# Fitting a helical minibinder to a thioesterase surface

How does a binder grip a surface made largely of loops? This site, on a thioesterase family protein from Actinomycetes, mixes proline rings and glycine backbone with hydrophobic and charged side chains. A partner must cover the nonpolar patches without depriving polar groups of hydrogen bonds.

Target sequence: MSEYDDLTRVRRTDGATGEGGERATYVGALGDAWSIGAAVNGGAVLSVIGAALSDLFGDRHPDPLSVSAVYLAPGTDGPCDITIDVHRRGGRTSVASATLSQDGTEKVRVLATYTDLDLWTGETHLAGEQPAIPSPEDCFGRESAPDGGPEQPPLTHRLDLRFDPACIGWAVGKPSGQGMLQAQIALADGRDWDAVSLLLAADALVPTTFDLGIPGWAPTVELTVHVRAKPAPGHLHVRHATRFMTGGLFEEDAEVWDSAGTLVAQARQLAMVPKDAR

The starting binder has 92 residues and three helices: DEDEKAKKEIIKEFMEAFEELLEEAEENDYSFKELLEAIKELVEEYIPKMKEKVKSFPKGNQAYYLKRFRRNVIFIIFYKLWYAMFYDGRFF

The two are predicted to dock like this:
């Protein structure tokens, strides 16, 4: 059983199968194996909610299509409760809102549209292409750790993050100022990506403000993930870009491409610049 | 193994110097610009030290150890500074 499957293991507790206009409840757990600092990574928290929605809609609409999240408080190691309100069960899509809570405190609130991604066919128009990222062995990754070097956060042990060396100059005092980061990403234990796990992948990189020369925490106001296709096995190619930082706020646009060159997810978030740290 | 030991010695010196830089930056309330410039200067001090040291290595090893050294330096700065600043919590 993979680490991601352990994270996303949820159990329905209300004892009934769902229908339109209904409420469902689930229990799960957030693990500090997925933490960065004192908090569980937001993409990991979102994955737990996504798995509950997949279980609820799984007879017809198992796949996320659109998931919009507001982060209200950090998730921590321990049990969680997920409450789902179904708003629509349609032919191609189902719509629900969900909350994840710990000890009675709401941590994340979601509005989601679920579907069967295999239902969607049609003509293709691509005004862009998969980011050109070096092969994983030519990227900056965890094998770069020296003896006696700093410890990595638990989250980085769950992922095989391979940063393109061309966009990490900020680490050595040379931010490019373009507000762009790109990497190849796999789950460290070799579990394949699937539609739900793209909710994790779309938010797995460090903030683009690092490439703008601004260190520190950049709290997310809102994140929306659009899942476009089921991913092929292998490393994802992920690009985050920021075009506008104004008034203490900035956006990140994410593109997620699979190993076969298919666009599998997009995301947009609005975030706050880090507090002044000099 | 002599080549590896030599790289490890310079890396240890770099880690000590970087820790001192971080302490100085905190004590003197460095701006972001001041911090980035200090990091850049420290890296520019240590890369030539390693370039000179690898000249004593077998030629087949020189590029390999210099590449690994650069990556070790990036790792140290990334996880000691940039990721540590994430500990304020991305989600609060």
């Amino acid at each position: 059983m993979s680490e991601y499957d352990d994270l996303t293991r949820v159990r329905r507790t209300d004892g009934a199968t769902g229908e339109g206009g209904e409420r469902a409840t689930y229990v799960g757990a957030l693990g500090d194996a997925w933490s960065i600092g004192a908090a569980v990574n937001g993409g990991a928290v979102l994955s737990v909610i996504g798995a509950a929605l997949s279980d609820l809609f799984g007879d017809r609409h198992p796949d996320p299509l659109s998931v919009s999240a507001v982060y209200l408080a950090p998730g921590t190691d321990g049990p969680c409760d997920i409450t789902i309100d179904v708003h629509r069960r349609g032919g191609r899509t189902s719509v629900a809102s969900a909350t994840l809570s710990q000890d009675g405190t709401e941590k994340v609130r979601v509005l989601a549209t679920y579907t069967d991604l295999d239902l969607w066919t049609g003509e293709t128009h691509l005004a862009g292409e998969q980011p050109a990222i070096p092969s994983p062995e030519d990227c900056f990754g965890r094998e770069s750790a020296p003896d006696g070097g700093p410890e990595q956060p638990p989250l980085t042990h769950r992922l095989d993050l391979r940063f393109d060396p061309a966009c990490i100059g900020w680490a050595v005092g040379k931010p490019s100022g373009q507000g762009m980061l790109q990497a190849q990403i796999a789950l460290a234990d070799g579990r394949d990506w699937d539609a739900v796990s793209l909710l994790l992948a779309a938010d797995a990189l460090v903030p683009t403000t690092f490439d703008l020369g601004i260190p520190g925490w950049a709290p997310t106001v809102e994140l929306t993930v659009h899942v476009r296709a089921k991913p092929a096995p292998g490393h994802l190619h992920v690009r985050h870009a920021t075009r506008f930082m104004t008034g203490g706020l900035f956006e990140e646009d994410a593109e997620v491409w699979d190993s076969a060159g298919t666009l599998v997810a997009q995301a947009r978030q609005l975030a706050m610049v880090p507090k002044d740290a000099r | 193994d002599e080549d590896e030991k030599a790289k490890k010695e310079i890396i240890k010196e770099f880690m000590e110097a970087f820790e001192e830089l971080l302490e100085e930056a905190e004590e003197n309330d460095y701006s972001f610009k001041e911090l980035l410039e200090a990091i850049k200067e420290l890296v520019e001090e240590y890369i030539p030290k390693m370039k000179e040291k690898v000249k004593s290595f077998p030629k087949g090893n020189q590029a390999y150890y210099l590449k690994r050294f650069r990556r070790n330096v990036i790792f140290i700065i990334f996880y000691k500074l940039w990721y540590a600043m994430f500990y304020d919590g991305r989600f609060f």

All structures and binding outcomes here are computed, not measured. Each round mutates the running best and is compared with it.

## 1. K67R + I74T

What happens when helix 3 exchanges one positive side chain for another and gains a hydroxyl?

Result: The variant comes out far behind in the prediction, with no reliable pose. Binder Lys67 only grazes target Asp138, while binder Ile74 rests on target Phe140. Threonine may be too small and polar there, though arginine could also contribute.

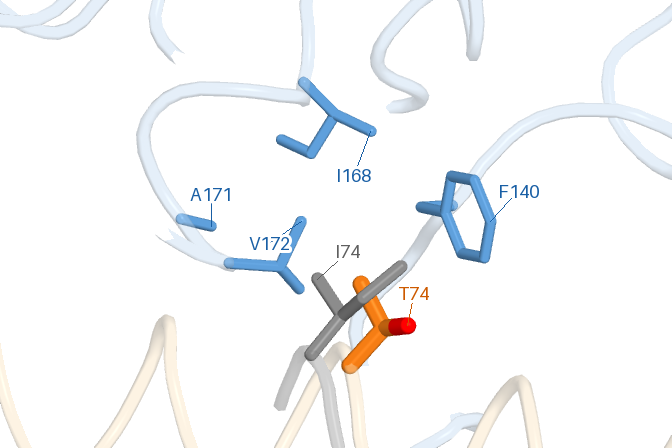
I74T near target Phe140, Ile168 and Val172, with the old side chain gray, the new one orange and target residues blue. These views use one predicted model apiece and draw its polar contacts as dashes; only those that persist from model to model count as bonds in the text.

## 2. I39Y + M85H

Can rings replace flexible or branched side chains in helices 2 and 3?

Result: Predicted affinity decreases sharply, and the binder's placement becomes uncertain. Binder Ile39 lies against target Val172 and Gly173, and binder Met85 against target Pro215. Both replacements bring polar atoms and new shapes, which may fit these nonpolar contacts poorly.

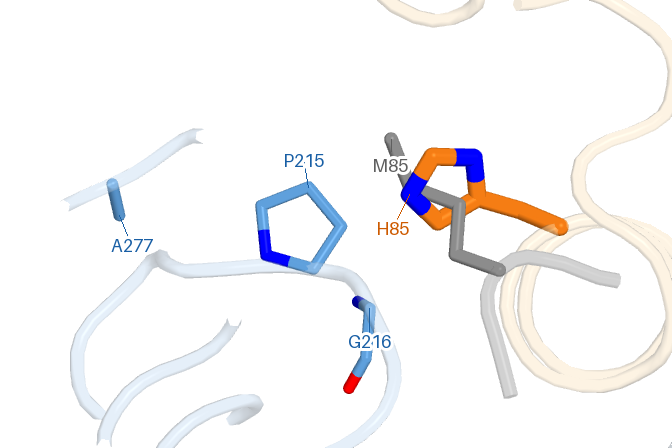
M85H beside target Pro215, Gly216 and Ala277.

## 3. Y79W + Y83I

What if one helix 3 tyrosine grows while another shrinks?

Result: The pair is predicted to impair binding. Binder Trp79 keeps the tyrosine's contacts with target Pro150, Gln152, Pro153 and Thr156. Binder Ile83 retains target Pro153 but loses Ile36, Thr156 and Val206, suggesting that its shorter reach is the cost.

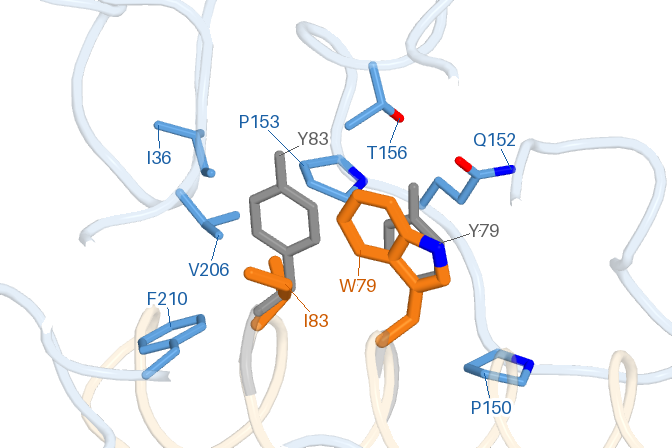
Y79W + Y83I among target Ile36, Pro150, Gln152, Pro153 and Thr156.

## 4. F32D + F86Y

How does the binder respond to a carboxylate in helix 2 and a hydroxyl in helix 3?

Result: The combination is predicted to be severely damaging, leaving no dependable pose. Binder Phe32 covers target Ile214, Pro215 and Ala277; binder Phe86 meets target Ile36, Pro207, Phe210 and Trp217. Burying either new group without a polar partner could be costly.

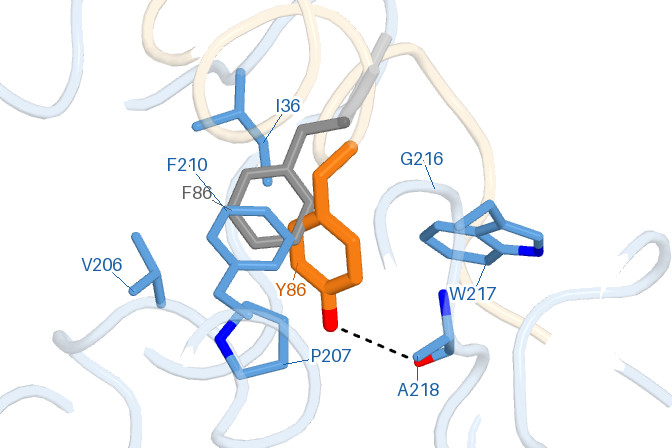
F86Y near target Ile36, Pro207, Phe210 and Trp217.

## 5. I10L + E24K + F32S + I76V

What follows from a leucine swap and charge reversal in helix 1, with smaller residues in helices 2 and 3?

Result: Predicted affinity increases, and all four mutations enter the running best. Binder positions 10 and 24 make no lasting target contact before or after. Binder Ser32 merely brushes target Gly213 to Pro215, while binder Val76 keeps target Pro146 and adds Pro150.

The pose shifts, bringing binder Ile74 to target Val172 and binder Phe75 to target Arg142, while binder Trp82 leaves target Trp170. Less bulk may permit better seating, but no single mutation can take the credit.

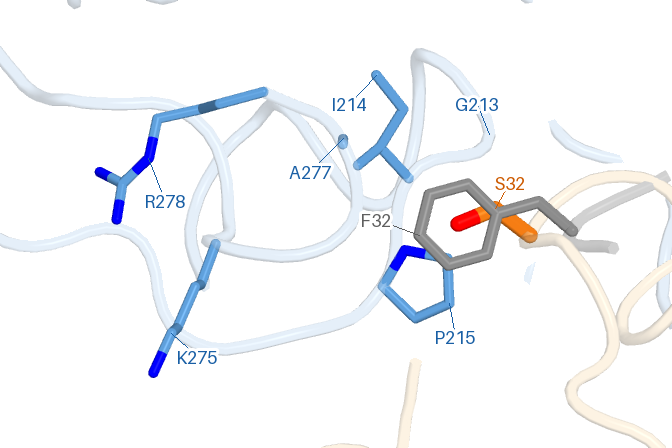
F32S beside target Gly213, Ile214 and Pro215.

## 6. S32A + K40F + F75L + F86W

Can helices 2 and 3 accept a redistribution of hydrophobic bulk?

Result: The design falls far behind in the prediction and cannot be placed confidently. Binder Ser32 has little contact to lose, while binder Lys40 adjoins target Gly173 and Lys174. Binder Phe75 spans target Phe140 and the following loop, and binder Phe86 meets target Ile36, Gly37 and Trp217. Resizing these well-engaged rings may spoil the fit.

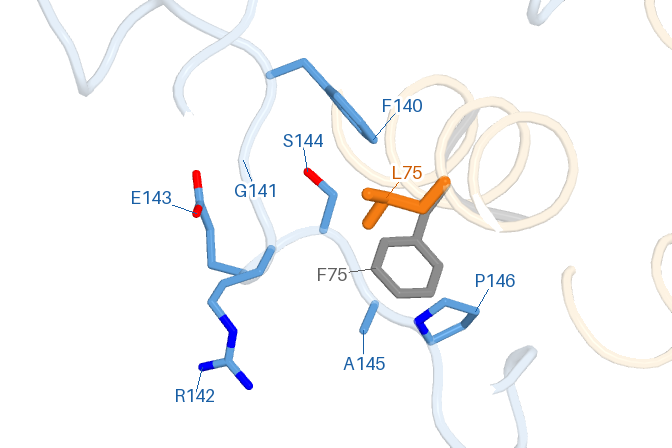
F75L overlaid on the running best's pose, near target Phe140, Arg142 and Pro146.

## 7. I39L + K40Q + N72F + F92L

What comes of altering helix 2, a helix 3 amide and the last residue together?

Result: These mutations are predicted to impair binding greatly, and no trustworthy pose emerges. Binder Asn72 hydrogen-bonds to the backbone of target Ser144, which a phenylalanine side chain cannot do. Binder Ile39 and Lys40 both touch target Gly173, while binder Phe92 has no stable contact. The cause remains unresolved.

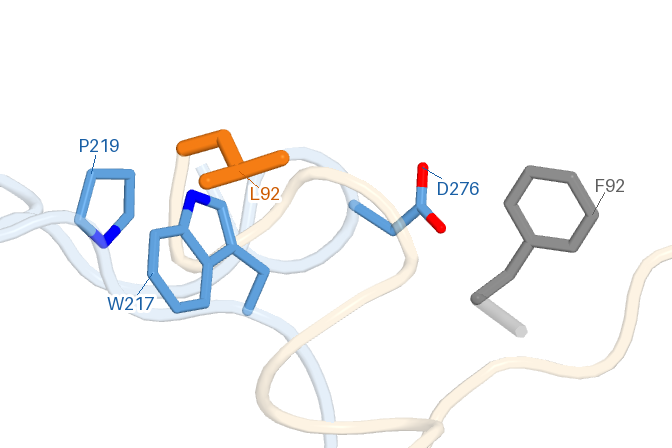
F92L overlaid on the running best's pose, with target Trp217, Pro219 and Asp276.

## 8. W82Y + F91N

Does ring size in helix 3, or polarity in the tail, matter?

Result: Predicted affinity decreases steeply, with no well-defined pose. Binder Trp82 nestles against target Thr156, Leu161 and Val206, a space that tyrosine may underfill. Binder Phe91 has no persistent target contact, but could matter indirectly.

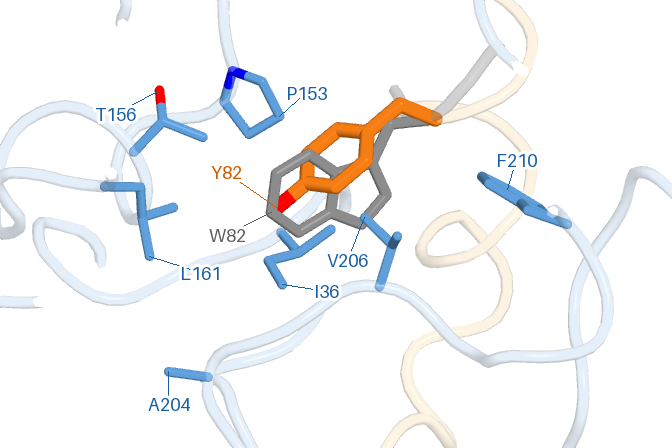
W82Y among target Thr156, Leu161 and Val206.

## 9. R71N + N72Q

What do neighboring amides do in helix 3?

Result: The pair is predicted to be tolerated, with no clear gain, so the running best stays. Binder Asn71 loses arginine's salt bridge to target Glu143 and hydrogen bonds to the Asp138 and Cys139 backbone. Binder Gln72 keeps target Pro146 but drops the Ser144 bond. These links seem dispensable, perhaps offset by a new hydrogen bond from binder Tyr83 to target Glu151.

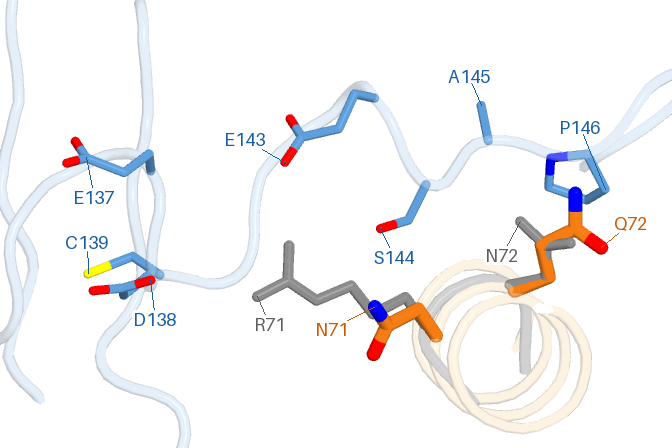
R71N + N72Q near target Asp138, Glu143, Ser144 and Pro146.

## 10. F75L + F86L

Can leucine stand in for phenylalanine in helix 3?

Result: The substitutions are predicted to be highly damaging. Binder Leu75 holds only target Ser144 and Ala145, losing Phe140, Arg142, Pro146, Pro150 and Gln152. Binder Leu86 keeps target Ile36 and Trp217 but loses Gly37. Hydrophobicity alone seems insufficient: a broad, flat ring covers more loop.

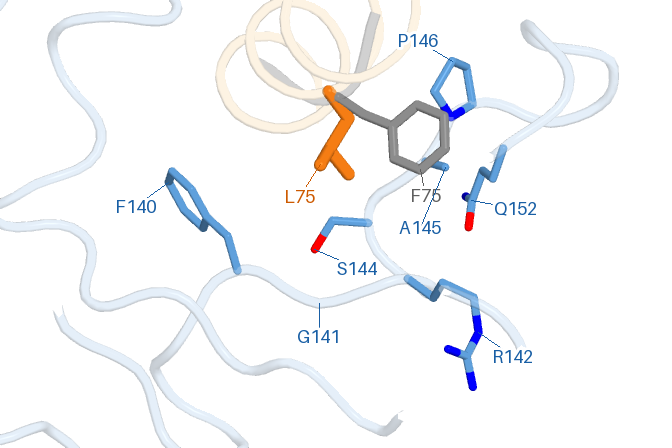
F75L beside target Phe140, Ser144, Ala145 and Pro146.

## 11. L36F + R71I

What does extra hydrophobic surface on helices 2 and 3 bring?

Result: This variant comes out behind in the prediction. Binder Phe36 adds target Trp170 and Pro215 to leucine's contacts, while binder Ile71 trades arginine's polar bonds for a touch on target Ser144. Round 9 tolerates losing those bonds, so the trouble may lie elsewhere: binder Val76 leaves target Pro146, and binder Glu4 approaches the like-charged target Asp147.

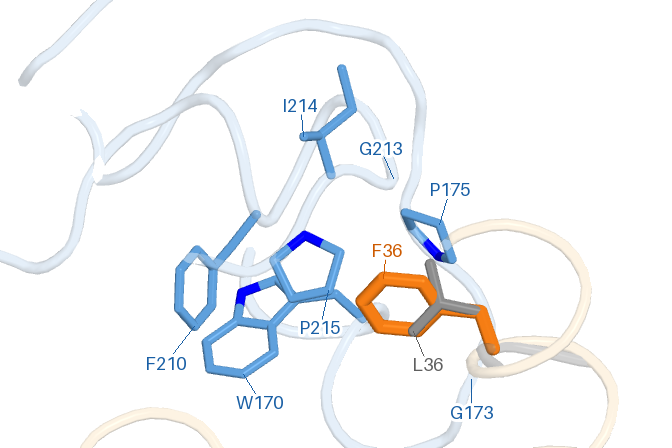
L36F near target Trp170, Gly173, Pro175 and Pro215.

## 12. R71H + F78K + Y83D + F86Y

How does helix 3 fare with a more polar face?

Result: Predicted affinity decreases drastically, and the pose is unresolved. Binder Phe78 sits among target Phe140, Phe163, Ile168, Trp170, Ala171 and Val206, where burying a lysine charge is probably expensive. Binder Tyr83 also gives up its ring beside target Pro153, and positions 71 and 86 change too, so blame cannot be isolated.

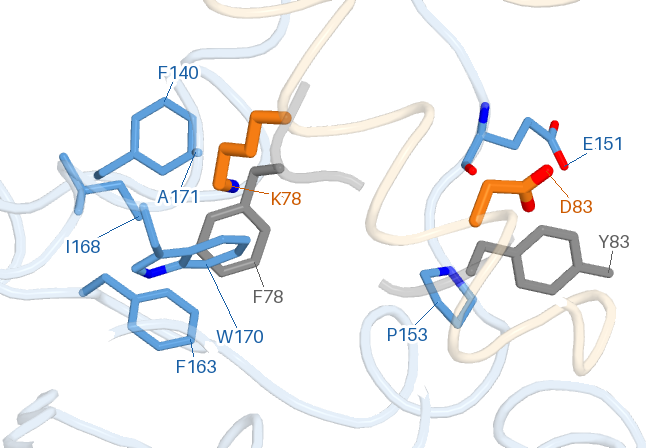
F78K + Y83D with target Phe140, Pro153, Phe163 and Trp170.

## 13. M15K + F92L

What about a charge in helix 1 and a smaller last residue?

Result: The pair comes out a long way behind in the prediction, without a credible pose. Binder Met15 lies against target Gly148, which offers lysine no countercharge. Binder Phe92 lacks a steady contact, yet F92L also appears in round 7, so it cannot be assumed harmless.

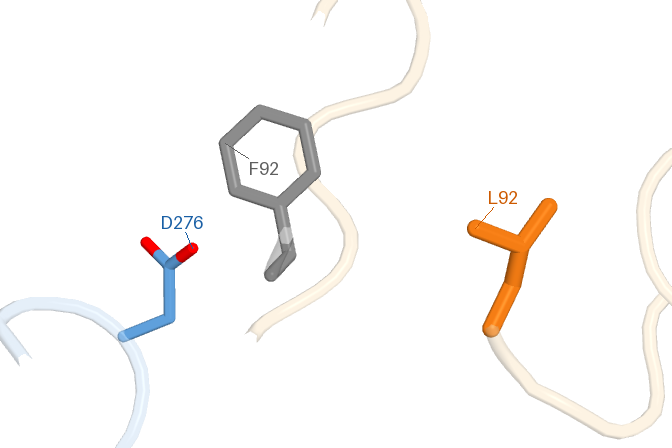
F92L overlaid on the running best's pose, with target Asp276.

## 14. L36N + K40A

What happens when helix 2 takes an amide and sheds a charge?

Result: The mutations are predicted to improve binding, and both join the running best. Binder Asn36 keeps leucine's contacts with target Gly173 and Pro175 and now hydrogen-bonds to the backbone of target Gly213. Binder Ala40 still touches target Gly173 and Lys174, plausibly without lysine's repulsion. Binder Arg90 also gains a salt bridge to target Asp276. Neither mutation is tested alone.

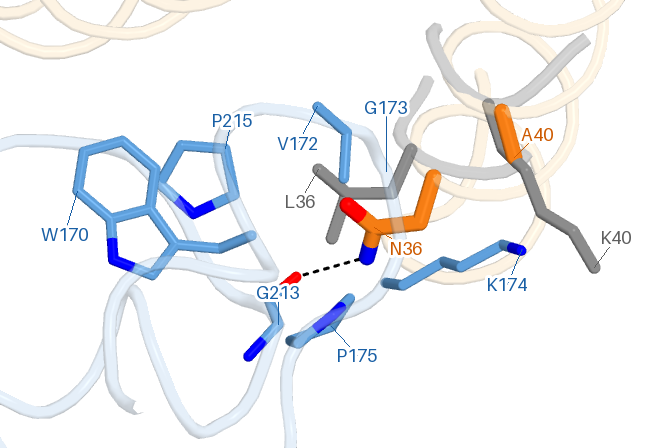
L36N + K40A beside target Gly173, Lys174, Pro175 and Gly213.

## What does this target want?

The overall best carries I10L + E24K + F32S + L36N + K40A + I76V. It comes out far ahead of the start in the prediction, with a confidently modelled interface.

Final sequence: DEDEKAKKELIKEFMEAFEELLEKAEENDYSSKELNEAIAELVEEYIPKMKEKVKSFPKGNQAYYLKRFRRNVIFVIFYKLWYAMFYDGRFF

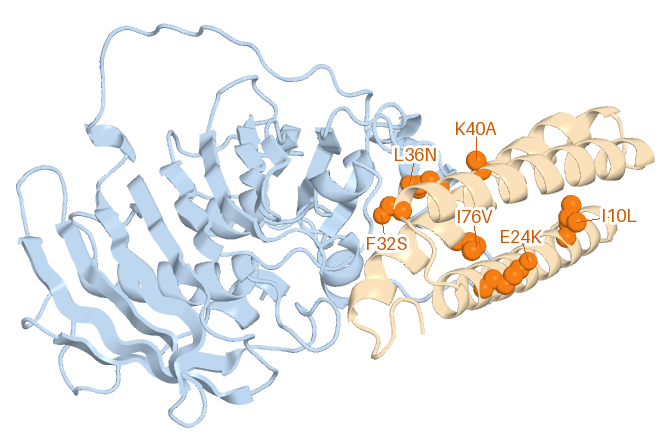
The whole final complex, with the target pale blue, the binder pale orange and side chains differing from the start as orange spheres.

The predictions favor an aromatic face on binder helix 3: Phe75 across the target loop around Pro146, Phe78 against target Phe163 and Trp170, Tyr79 and Tyr83 by target Pro153, Trp82 against target Leu161 and Val206, and Phe86 on target Ile36. Nonpolar binder Met15, Ile39, Ile74 and Met85 support it.

Around that face, they favor compact binder residues: serine at 32, alanine at 40, valine at 76 and, at 36, an asparagine that bonds to target backbone. Binder Lys8, Glu44 and Arg90 pair with target Asp147, Lys174 and Asp276, while binder positions 71 and 72 accept amides.

With the caveat that every mutation comes in combination, the predictions argue against shrinking the central rings, putting charges into hydrophobic contacts, or adding bulk merely to touch more of the target.